Researcher: What is the target?

Modeller: Serine acetyltransferase from Eubacteriales, possibly just one domain of it. Our binder is an antibody Fv. Structures and binding effects alike come from computer prediction, not laboratory measurement.

Researcher: Here are the sequences.

Target: MQSSKTWKYTDKSGGGLTIYHGHGTVVNLYKAGKNLSVYQGVTIGNKGNGSRSEITPTIGDNVSICANATVIGGIKIGNNVVIGAGSVVTKDVPDNCVAYGNPAVLKKR

Starting design: VH: EVQLVESGGGLVQPKGSLKLSCATSGFTFSDYYMHWVRQAPGKDLEWVARINSKASGSATYYAASVKDRITISRDDSQSMLYLEMNSLRSEDTAMYYCVRDGEGSFSGYFEFWGQGTTLTVSS VL: EIQMTQTTSSLSASLGDRVTISCRASQDIFDFLNWYQQQPDGAVKLLIYYADDLASGVPSRFSGSGSGTDYSLTITNLEQEDIATYFCQQGGVTGYTFGGGTKLEIK

Modelled complex:
Amino acid sequence: MQSSKTWKYTDKSGGGLTIYHGHGTVVNLYKAGKNLSVYQGVTIGNKGNGSRSEITPTIGDNVSICANATVIGGIKIGNNVVIGAGSVVTKDVPDNCVAYGNPAVLKKR
Amino acid sequence: EVQLVESGGGLVQPKGSLKLSCATSGFTFSDYYMHWVRQAPGKDLEWVARINSKASGSATYYAASVKDRITISRDDSQSMLYLEMNSLRSEDTAMYYCVRDGEGSFSGYFEFWGQGTTLTVSS
Amino acid sequence: EIQMTQTTSSLSASLGDRVTISCRASQDIFDFLNWYQQQPDGAVKLLIYYADDLASGVPSRFSGSGSGTDYSLTITNLEQEDIATYFCQQGGVTGYTFGGGTKLEIK
């Protein structure tokens, strides 16, 4: 396993990103806003072929990705989003939503 | 109707071993995450272990208090959940519940509970 | 780990009453708060999941509310079968943790 933190293109976001790393967390995202929280066992990664922006997640502000969740692909996670523990998210999550389950379902905050 | 029936509890001596069973029916067992939850006399409910669905590779997870002494397992062909416990201690004395996760996986809530089976570790 | 606190360990009320049981988390749990009923014989069933969603087969006199760190279970029109211990639980952030329970007695 690589180090608990992998950053590509994050310097473009202007900072403010906070990542908690536990054992088993891998972070490969295209862009993230401020106040991203990531718990242990999380996988954030790419899916498919294409440029990094097409295959790697973009994440907004004030997002929490709870323990053992999986966020994969060239999807957009909005602002004020919570990804529940163990969830598998492969589709866009609008602002102010909670995503949970596998496959993930959405509930407005 | 979802049914979860635990068995295999009883009286054991310290450092002994026991295997609990849970017979399930009324749902497609292999699709669901399953748990064991216990409650010592006069104490809070405590999550013990989880085993993921077949599609999620039947991965196992344990509470720190029981790690290395307990093994959760499943037999999808017989719709059975198991908990093997070794090196038993007095603090393992509890009612043990077989529990089904909500909506097949990763709900974060415990949708169906068995009646429980009691394990008593003699002092 | 996330601590779940039910400060009221026991509660007495009359048949027909409305009661509210509180639960507090040590951090924001984003509405991943569940409520369970444990009968005196030990049988447990889910009442409420995700703070306010009623589980199948549960009477509508049970309801959940709250957000952030503070959550409540409300029972209206208390009936004899509501004599039980009520537990809150989280499992949507990290780990699985239960509150200490609130025992409801009917006077």
């Amino acid at each position: 396993m690589q180090s608990s933190k992998t950053w590509k293109y994050t310097d473009k976001s202007g900072g403010g990103l906070t990542i908690y790393h536990g054992h088993g967390t891998v972070v490969n995202l295209y862009k993230a806003g401020k106040n991203l929280s990531v718990y242990q066992g999380v996988t954030i990664g790419n899916k498919g072929n294409g440029s990094r922006s097409e295959i790697t997640p973009t994440i907004g502000d004030n997002v929490s990705i709870c323990a053992n969740a999986t966020v994969i692909g060239g999807i957009k996670i909005g602002n004020n989003v919570v990804i529940g523990a163990g969830s598998v998210v492969t589709k866009d999550v609008p602002d102010n939503c909670v995503a949970y389950g596998n496959p993930a379902v959405l509930k407005k905050r | 109707e979802v049914q979860l029936v635990e068995s295999g509890g009883g009286l054991v001596q310290p450092k002994g071993s026991l295997k609990l069973s849970c017979a399930t029916s009324g749902f497609t067992f292999s699709d669901y995450y399953m748990h064991w939850v216990r409650q010592a006399p006069g104490k809070d409910l405590e999550w013990v272990a989880r085993i993921n669905s077949k599609a999620s590779g039947s991965a196992t997870y344990y509470a720190a208090s029981v790690k290395d002494r307990i093994t959760i397992s499943r037999d999808d062909s017989q719709s059975m959940l198991y908990l093997e416990m070794n090196s038993l201690r007095s603090e393992d004395t509890a009612m043990y519940y077989c529990v089904r996760d909500g909506e097949g996986s990763f709900s974060g809530y415990f949708e169906f509970w068995g009646q429980g089976t009691t394990l008593t570790v003699s002092s | 780990e996330i601590q779940m606190t039910q400060t009221t360990s026991s509660l007495s009320a009359s048949l027909g009453d409305r009661v509210t049981i509180s639960c507090r988390a040590s951090q924001d749990i984003f509405d991943f708060l569940n409520w369970y009923q444990q009968q005196p014989d030990g049988a447990v069933k889910l009442l409420i999941y995700y703070a306010d969603d009623l589980a199948s087969g549960v009477p509508s006199r049970f309801s959940g509310s709250g957000s952030g760190t503070d959550y409540s279970l409300t029972i209206t029109n208390l009936e004899q079968e509501d004599i039980a211990t009520y537990f809150c639980q989280q499992g949507g952030v990290t780990g699985y943790t239960f509150g200490g329970g609130t025992k409801l007695e009917i006077k």

Where is the site?

Modeller: It spans strands and loops. Numbering runs sequentially along each chain; H: and L: mark the binder's heavy and light chains, and target residues have no prefix. Initially, L:Phe30 and L:Phe32 cover a largely nonpolar strand surface including Val82, Val98 and Tyr100, while CDR-L2 aspartates pair with Lys107. CDR-L3 meets the loops carrying Tyr39, Ala67 and Ala85, and CDR-H3 reaches Gly86 and Gly101. Each trial is compared with the best so far, the working design.

Researcher: Claim: L:Gln27→Glu with L:Gly92→Phe makes a better binder than the starting design. Agree or disagree?

Modeller: Disagree; predicted binding is far worse, with no reliable pose. L:Gln27 in CDR-L1 originally hydrogen-bonds to Tyr39, and L:Gly92 in CDR-L3 makes a backbone hydrogen bond with Ala85. A phenyl ring may not fit so close, though the new charge could also contribute.

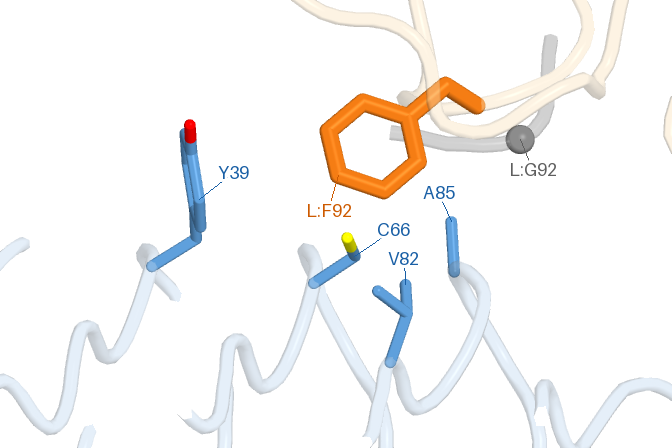
L:Gly92→Phe overlaid on the earlier pose near Tyr39, Cys66, Val82 and Ala85, with the old side chain gray, the new one orange and target residues blue. Here and below, any dashes link polar atoms that lie close in one sampled model; the text counts only contacts that most of the models share.

Researcher: How does L:Val93→Met look for binding?

Modeller: Poor; modelled binding deteriorates sharply, and the placement becomes uncertain. This CDR-L3 valine rests against Tyr39 and Cys66 while its backbone bonds to Ala67. Methionine is also hydrophobic, but longer and unbranched, so shape probably matters here.

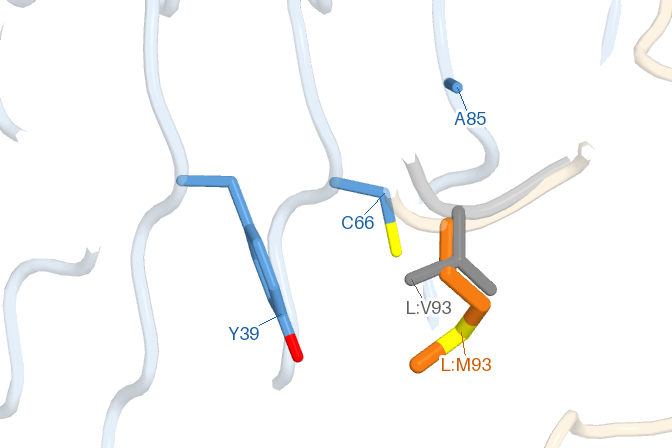
L:Val93→Met beside Tyr39, Cys66 and Ala85.

Researcher: Is binding lower or higher after L:Asp31→Trp?

Modeller: Higher, by prediction, so this becomes the working design. The CDR-L1 aspartate has no stable contact, whereas tryptophan lies against Val98 and Arg109, plausibly because its broad ring suits both a nonpolar side chain and a flat cation. Arg109 also gains a salt bridge with L:Asp52 and a hydrogen bond with the backbone of L:Tyr50, which stops packing against Val98 and Lys107.

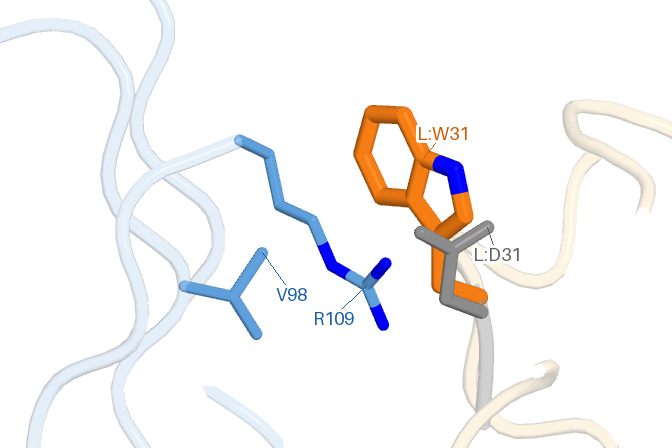
L:Asp31→Trp with Val98 and Arg109.

Researcher: What happens to binding with H:Ser105→Asn and H:Phe106→Pro?

Modeller: It likely goes up, and both CDR-H3 mutations are kept. Serine's hydrogen bond to the Asn102 backbone gives way to a glancing asparagine contact. Phenylalanine covers Ala85 and Gly86, proline only Gly86, but H:Gly104 gains a backbone bond with Asn102. Proline may stiffen the loop in a useful shape, though neither mutation can be credited separately.

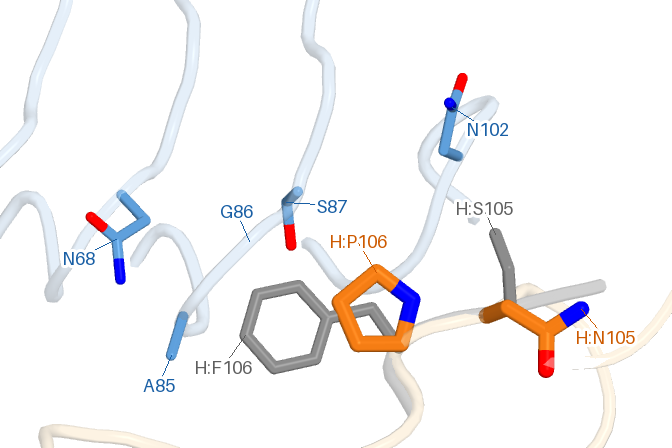
H:Ser105→Asn and H:Phe106→Pro near Ala85, Gly86 and Asn102.

Researcher: Before I put L:Trp31→Tyr on the order sheet, does it hurt binding?

Modeller: Yes, predicted binding suffers, so tryptophan stays. Tyrosine keeps the Arg109 contact but loses Val98, suggesting that the smaller ring cannot span both.

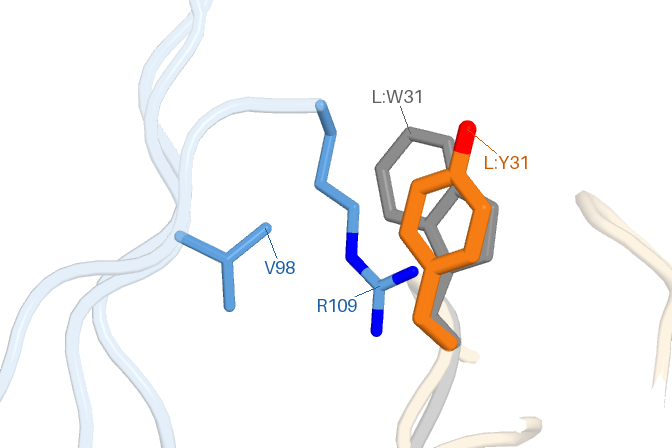
L:Trp31→Tyr with Val98 and Arg109.

Researcher: Claim: H:Gly104→Ser with L:Tyr50→Gly beats the working design. Agree or disagree?

Modeller: Agree, it is predicted to bind better, and both carry forward. H:Ser104 trades glycine's backbone bond with Asn102 for packing against Tyr100 and Val105. In CDR-L2, L:Gly50 gives up tyrosine's Tyr100 contact and its bond to Arg109, merely grazing Lys107 and Arg109. Meanwhile H:Asn105 and H:Pro106 form backbone bonds with Asn102 and Gly101, respectively, and H:Ser107 meets Tyr100. Removing the ring may let CDR-H3 settle closer, but the two effects are not separated.

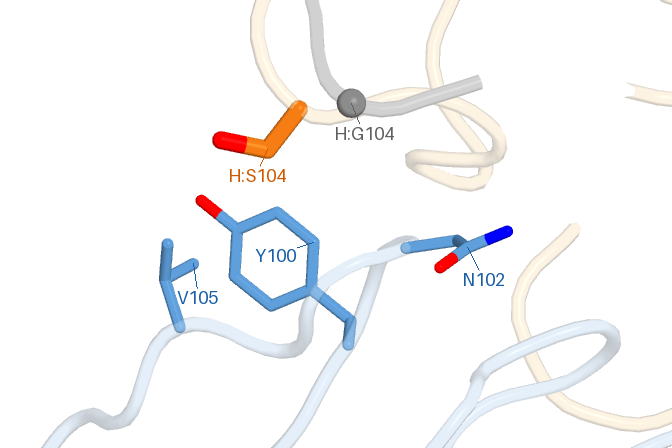
H:Gly104→Ser among Tyr100, Asn102 and Val105.

Researcher: How do H:Ser107→Thr and L:Phe30→Thr look together?

Modeller: Poor; computed binding falls steeply, without a trustworthy pose. In the working design, H:Ser107 sits against Tyr100, and L:Phe30 covers Ser64, Cys66 and Val82. Threonine could crowd the first spot or underfill the second.

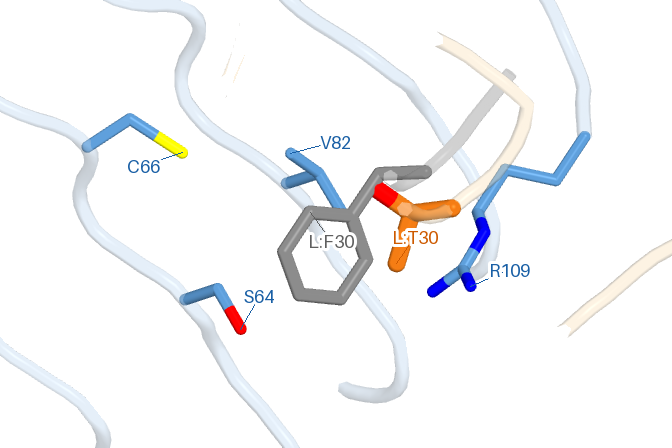
L:Phe30→Thr near Ser64, Cys66, Val82 and Arg109.

Researcher: Is binding lower or higher after H:Asn105→Val with L:Trp31→Phe?

Modeller: Much lower in the prediction, and no convincing complex emerges. Branched valine might distort the backbone through which H:Asn105 bonds to Asn102. Phenylalanine, like tyrosine, may be too small to bridge Val98 and Arg109. Either could be responsible.

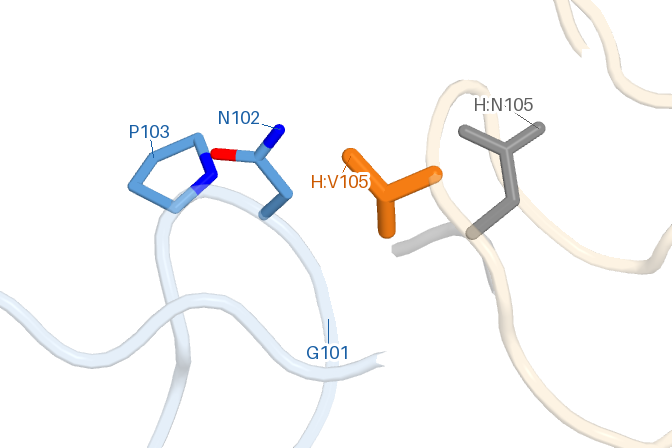
H:Asn105→Val near Gly101, Asn102 and Pro103.

Researcher: What happens with H:Ser107→His and L:Asp53→Glu?

Modeller: Binding likely drops a long way. Glutamate preserves the CDR-L2 salt bridge to Lys107. Histidine still meets Tyr100, and its backbone and that of H:Gly108 add hydrogen bonds to it. However, H:Ser104 leaves Tyr100 and Val105, and H:Asn105 swaps its backbone bond with Asn102 for packing. I suspect histidine displaces the loop, though it is not isolated here.

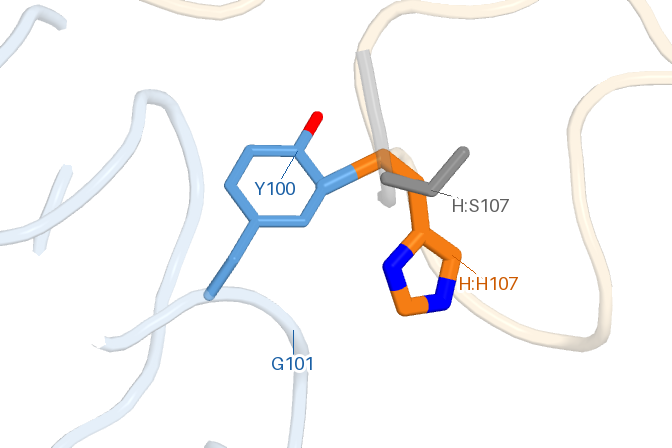
H:Ser107→His beside Tyr100 and Gly101.

Researcher: Would ordering H:Pro106→Gly with L:Val93→Ile cost us binding?

Modeller: Yes, predicted binding weakens. Isoleucine retains valine's contacts, although L:Phe30 slips off Cys66. Glycine loses proline's Gly86 packing and Gly101 bond, only brushing Ala85 and Gly101. H:Ser104 leaves Tyr100 and Val105 to bond with the backbone of Asn102 and Pro103. A looser CDR-H3 is one plausible cause.

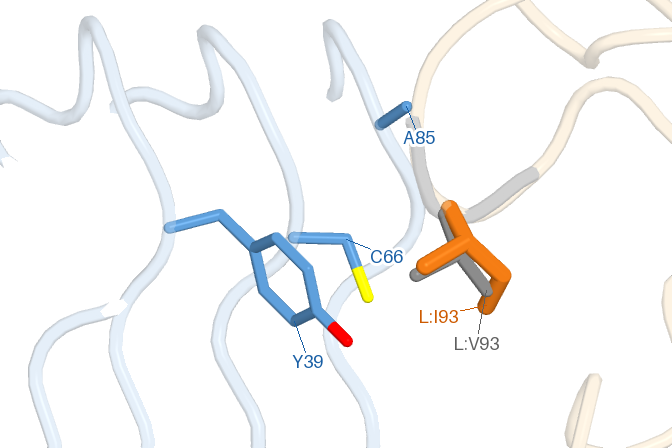
L:Val93→Ile beside Tyr39, Cys66 and Ala85.

Researcher: Claim: the L:Asp53→Ser variant binds better. Agree or disagree?

Modeller: Disagree; it is predicted to be about equal, and aspartate stays. A hydrogen bond replaces the salt bridge to Lys107. A neutral polar partner seems sufficient, perhaps because L:Asp52 still supplies a negative charge.

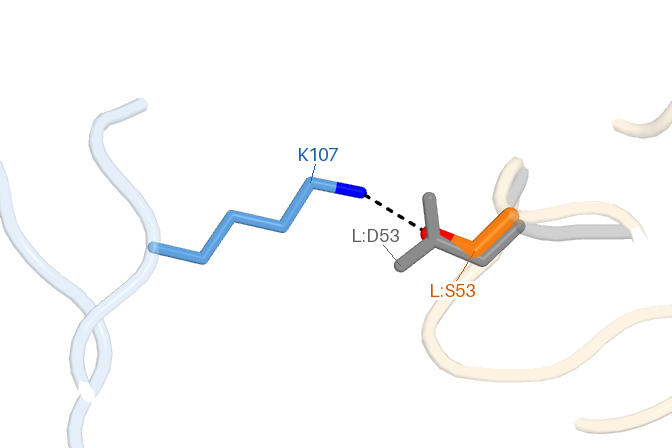
L:Asp53→Ser with Lys107.

Researcher: How does H:Pro106→Leu with L:Phe30→Met look?

Modeller: Unfavorable; modelled binding declines. Methionine reaches the same Ser64, Cys66 and Val82 as phenylalanine. Leucine keeps Gly86 but loses the backbone bond with Gly101, and H:Ser104 again abandons Tyr100 and Val105, bonding with Asn102 instead. That fits proline shaping the loop, although methionine may share the blame.

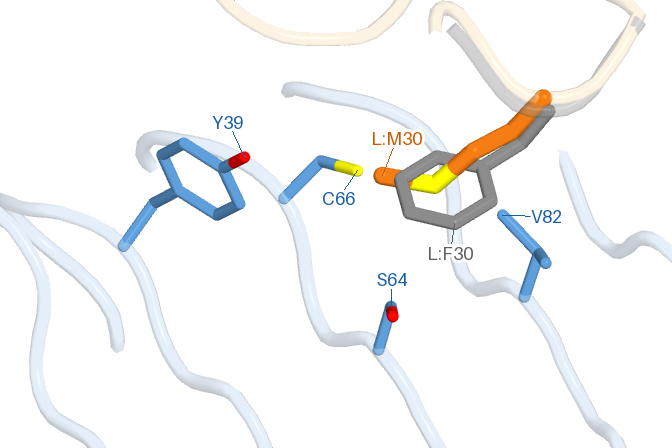
L:Phe30→Met near Tyr39, Ser64, Cys66 and Val82.

Researcher: Is binding lower or higher after H:Ser107→Phe?

Modeller: Far lower, as computed. Phenylalanine contacts Tyr100 as serine does, H:Pro106 joins it there, and L:Phe32 picks up Val82. Yet H:Ser104 loses its packing and H:Asn105 its backbone bond with Asn102. With only one mutation involved, bulk here appears to disturb the neighboring residues.

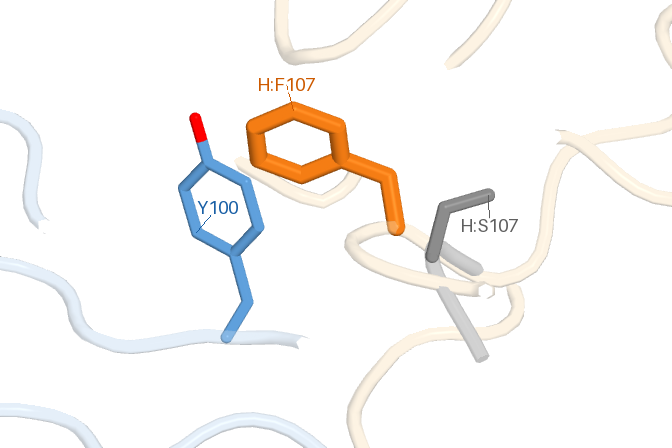
H:Ser107→Phe beside Tyr100.

Researcher: What happens with L:Phe30→Val and L:Gly50→Asp?

Modeller: Binding is expected to fall heavily, and the pose is too uncertain to read. Valine may leave the Ser64, Cys66 and Val82 patch partly bare. Aspartate might seem suited to Lys107 and Arg109, which glycine skims, but it adds charge beside L:Asp52 and L:Asp53. The cause is unresolved.

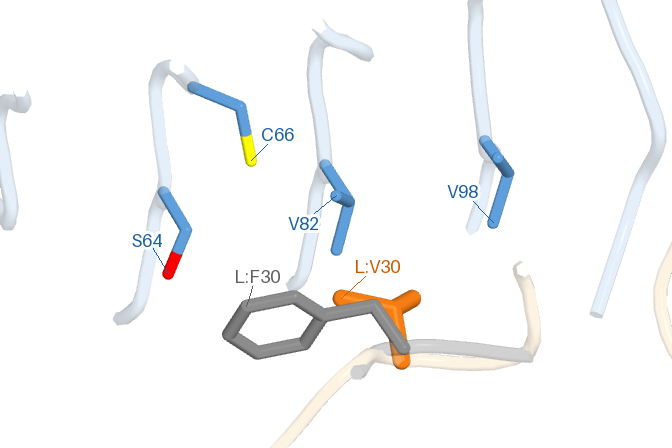
L:Phe30→Val overlaid on the earlier pose near Ser64, Cys66, Val82 and Val98.

Researcher: Before I order H:Ser104→Thr with L:Gly91→Lys, do they hurt binding?

Modeller: Yes, severely in the prediction, which finds no dependable arrangement. L:Gly91 in CDR-L3 just brushes Ala85, where a long, charged side chain may lack room. Threonine's extra methyl could also upset the fit of H:Ser104 against Tyr100 and Val105.

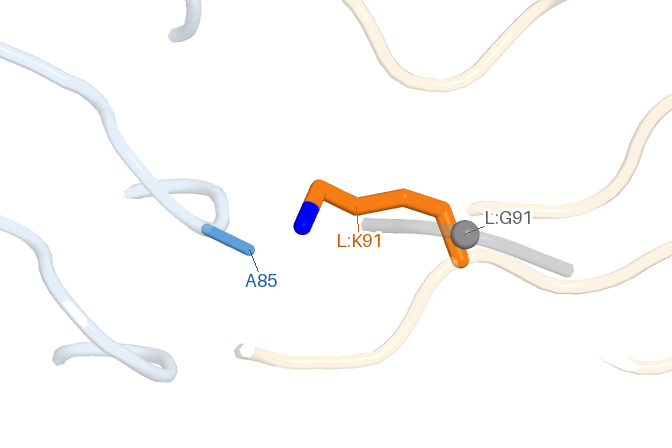
L:Gly91→Lys overlaid on the earlier pose beside Ala85.

Researcher: Claim: L:Gly50→Gln with L:Asp53→Thr improves on the working design. Agree or disagree?

Modeller: Disagree; predicted binding is about the same, so neither is adopted. Glutamine reaches Tyr100, which glycine does not, and threonine replaces the Lys107 salt bridge with a hydrogen bond. Both positions seem to tolerate neutral polar residues, unless opposing effects cancel.

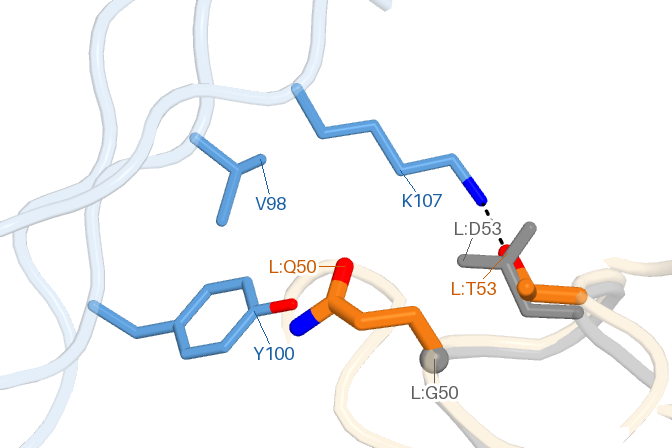
L:Gly50→Gln and L:Asp53→Thr near Val98, Tyr100 and Lys107.

Researcher: How does H:Ser107→Met look?

Modeller: Poor; computed binding is far weaker. Methionine keeps the Tyr100 contact and L:Phe32 gains Val82, but H:Ser104 comes off Tyr100 and Val105, and H:Pro106 loses its bond with Gly101. Even a flexible side chain seems too large.

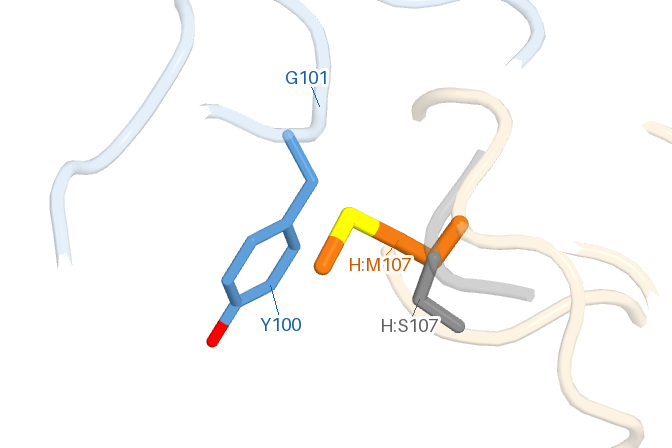
H:Ser107→Met beside Tyr100 and Gly101.

Researcher: Is binding lower or higher after H:Ser107→Lys?

Modeller: Lower, by prediction. Unlike serine, lysine makes only faint contact with Tyr100, also grazing Val105. H:Ser104 and H:Pro106 suffer the same losses as with methionine, again suggesting crowding. The contacts do not explain why this drop is milder.

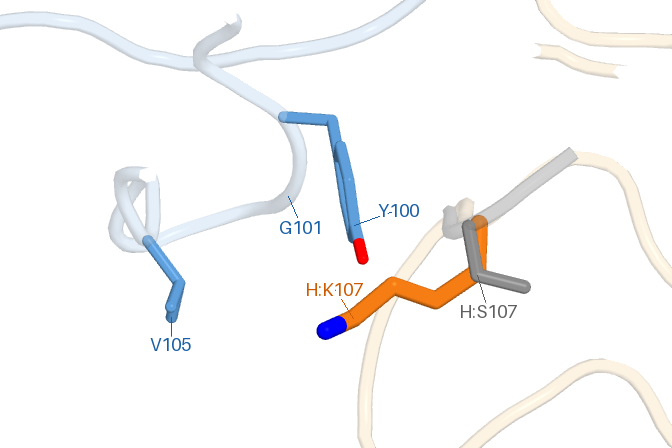
H:Ser107→Lys near Tyr100, Gly101 and Val105.

Researcher: Which design is best overall?

Modeller: The one combining H:Gly104→Ser, H:Ser105→Asn, H:Phe106→Pro, L:Asp31→Trp and L:Tyr50→Gly. It is predicted to bind far better than the start, with a confidently modelled interface.

Final design: VH: EVQLVESGGGLVQPKGSLKLSCATSGFTFSDYYMHWVRQAPGKDLEWVARINSKASGSATYYAASVKDRITISRDDSQSMLYLEMNSLRSEDTAMYYCVRDGESNPSGYFEFWGQGTTLTVSS VL: EIQMTQTTSSLSASLGDRVTISCRASQDIFWFLNWYQQQPDGAVKLLIYGADDLASGVPSRFSGSGSGTDYSLTITNLEQEDIATYFCQQGGVTGYTFGGGTKLEIK

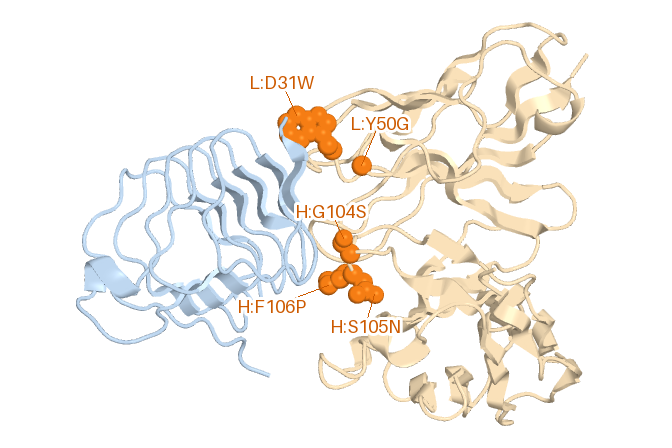
The final complex, with the target pale blue, the binder pale orange and side chains that differ from the start as orange spheres.

Researcher: So what does this target want from a binder?

Modeller: The predictions favor broad rings in CDR-L1: L:Trp31 spanning Val98 and Arg109, L:Phe30 over Ser64, Cys66 and Val82, and L:Phe32 on Gly84, Val98 and Tyr100. The evidence is firmest for tryptophan, since L:Phe30 changes only in paired mutations and L:Phe32 is never varied. The basic Lys107 and Arg109 pair with L:Asp52, while L:Asp53 can give way to a neutral hydrogen-bonding residue.

Against the target's loops, they favor compact residues and backbone hydrogen bonds. That means L:Gly91, L:Gly92 and L:Val93 near Ala85, Ala67 and Tyr39, flanked by hydrogen bonds from L:Gln27 to Tyr39 and L:Thr94 to Gln40. In CDR-H3, H:Asn105 and H:Pro106 bond with Asn102 and Gly101, while H:Ser104 and H:Ser107 nestle against Tyr100.

Avoid shrinking L:Trp31, replacing L:Val93 with methionine or enlarging H:Ser107, and be wary of bulk at the CDR-L3 glycines. Every modelled pose that takes H:Ser104 off Tyr100 and Val105 comes with weaker predicted binding, even when new contacts appear elsewhere.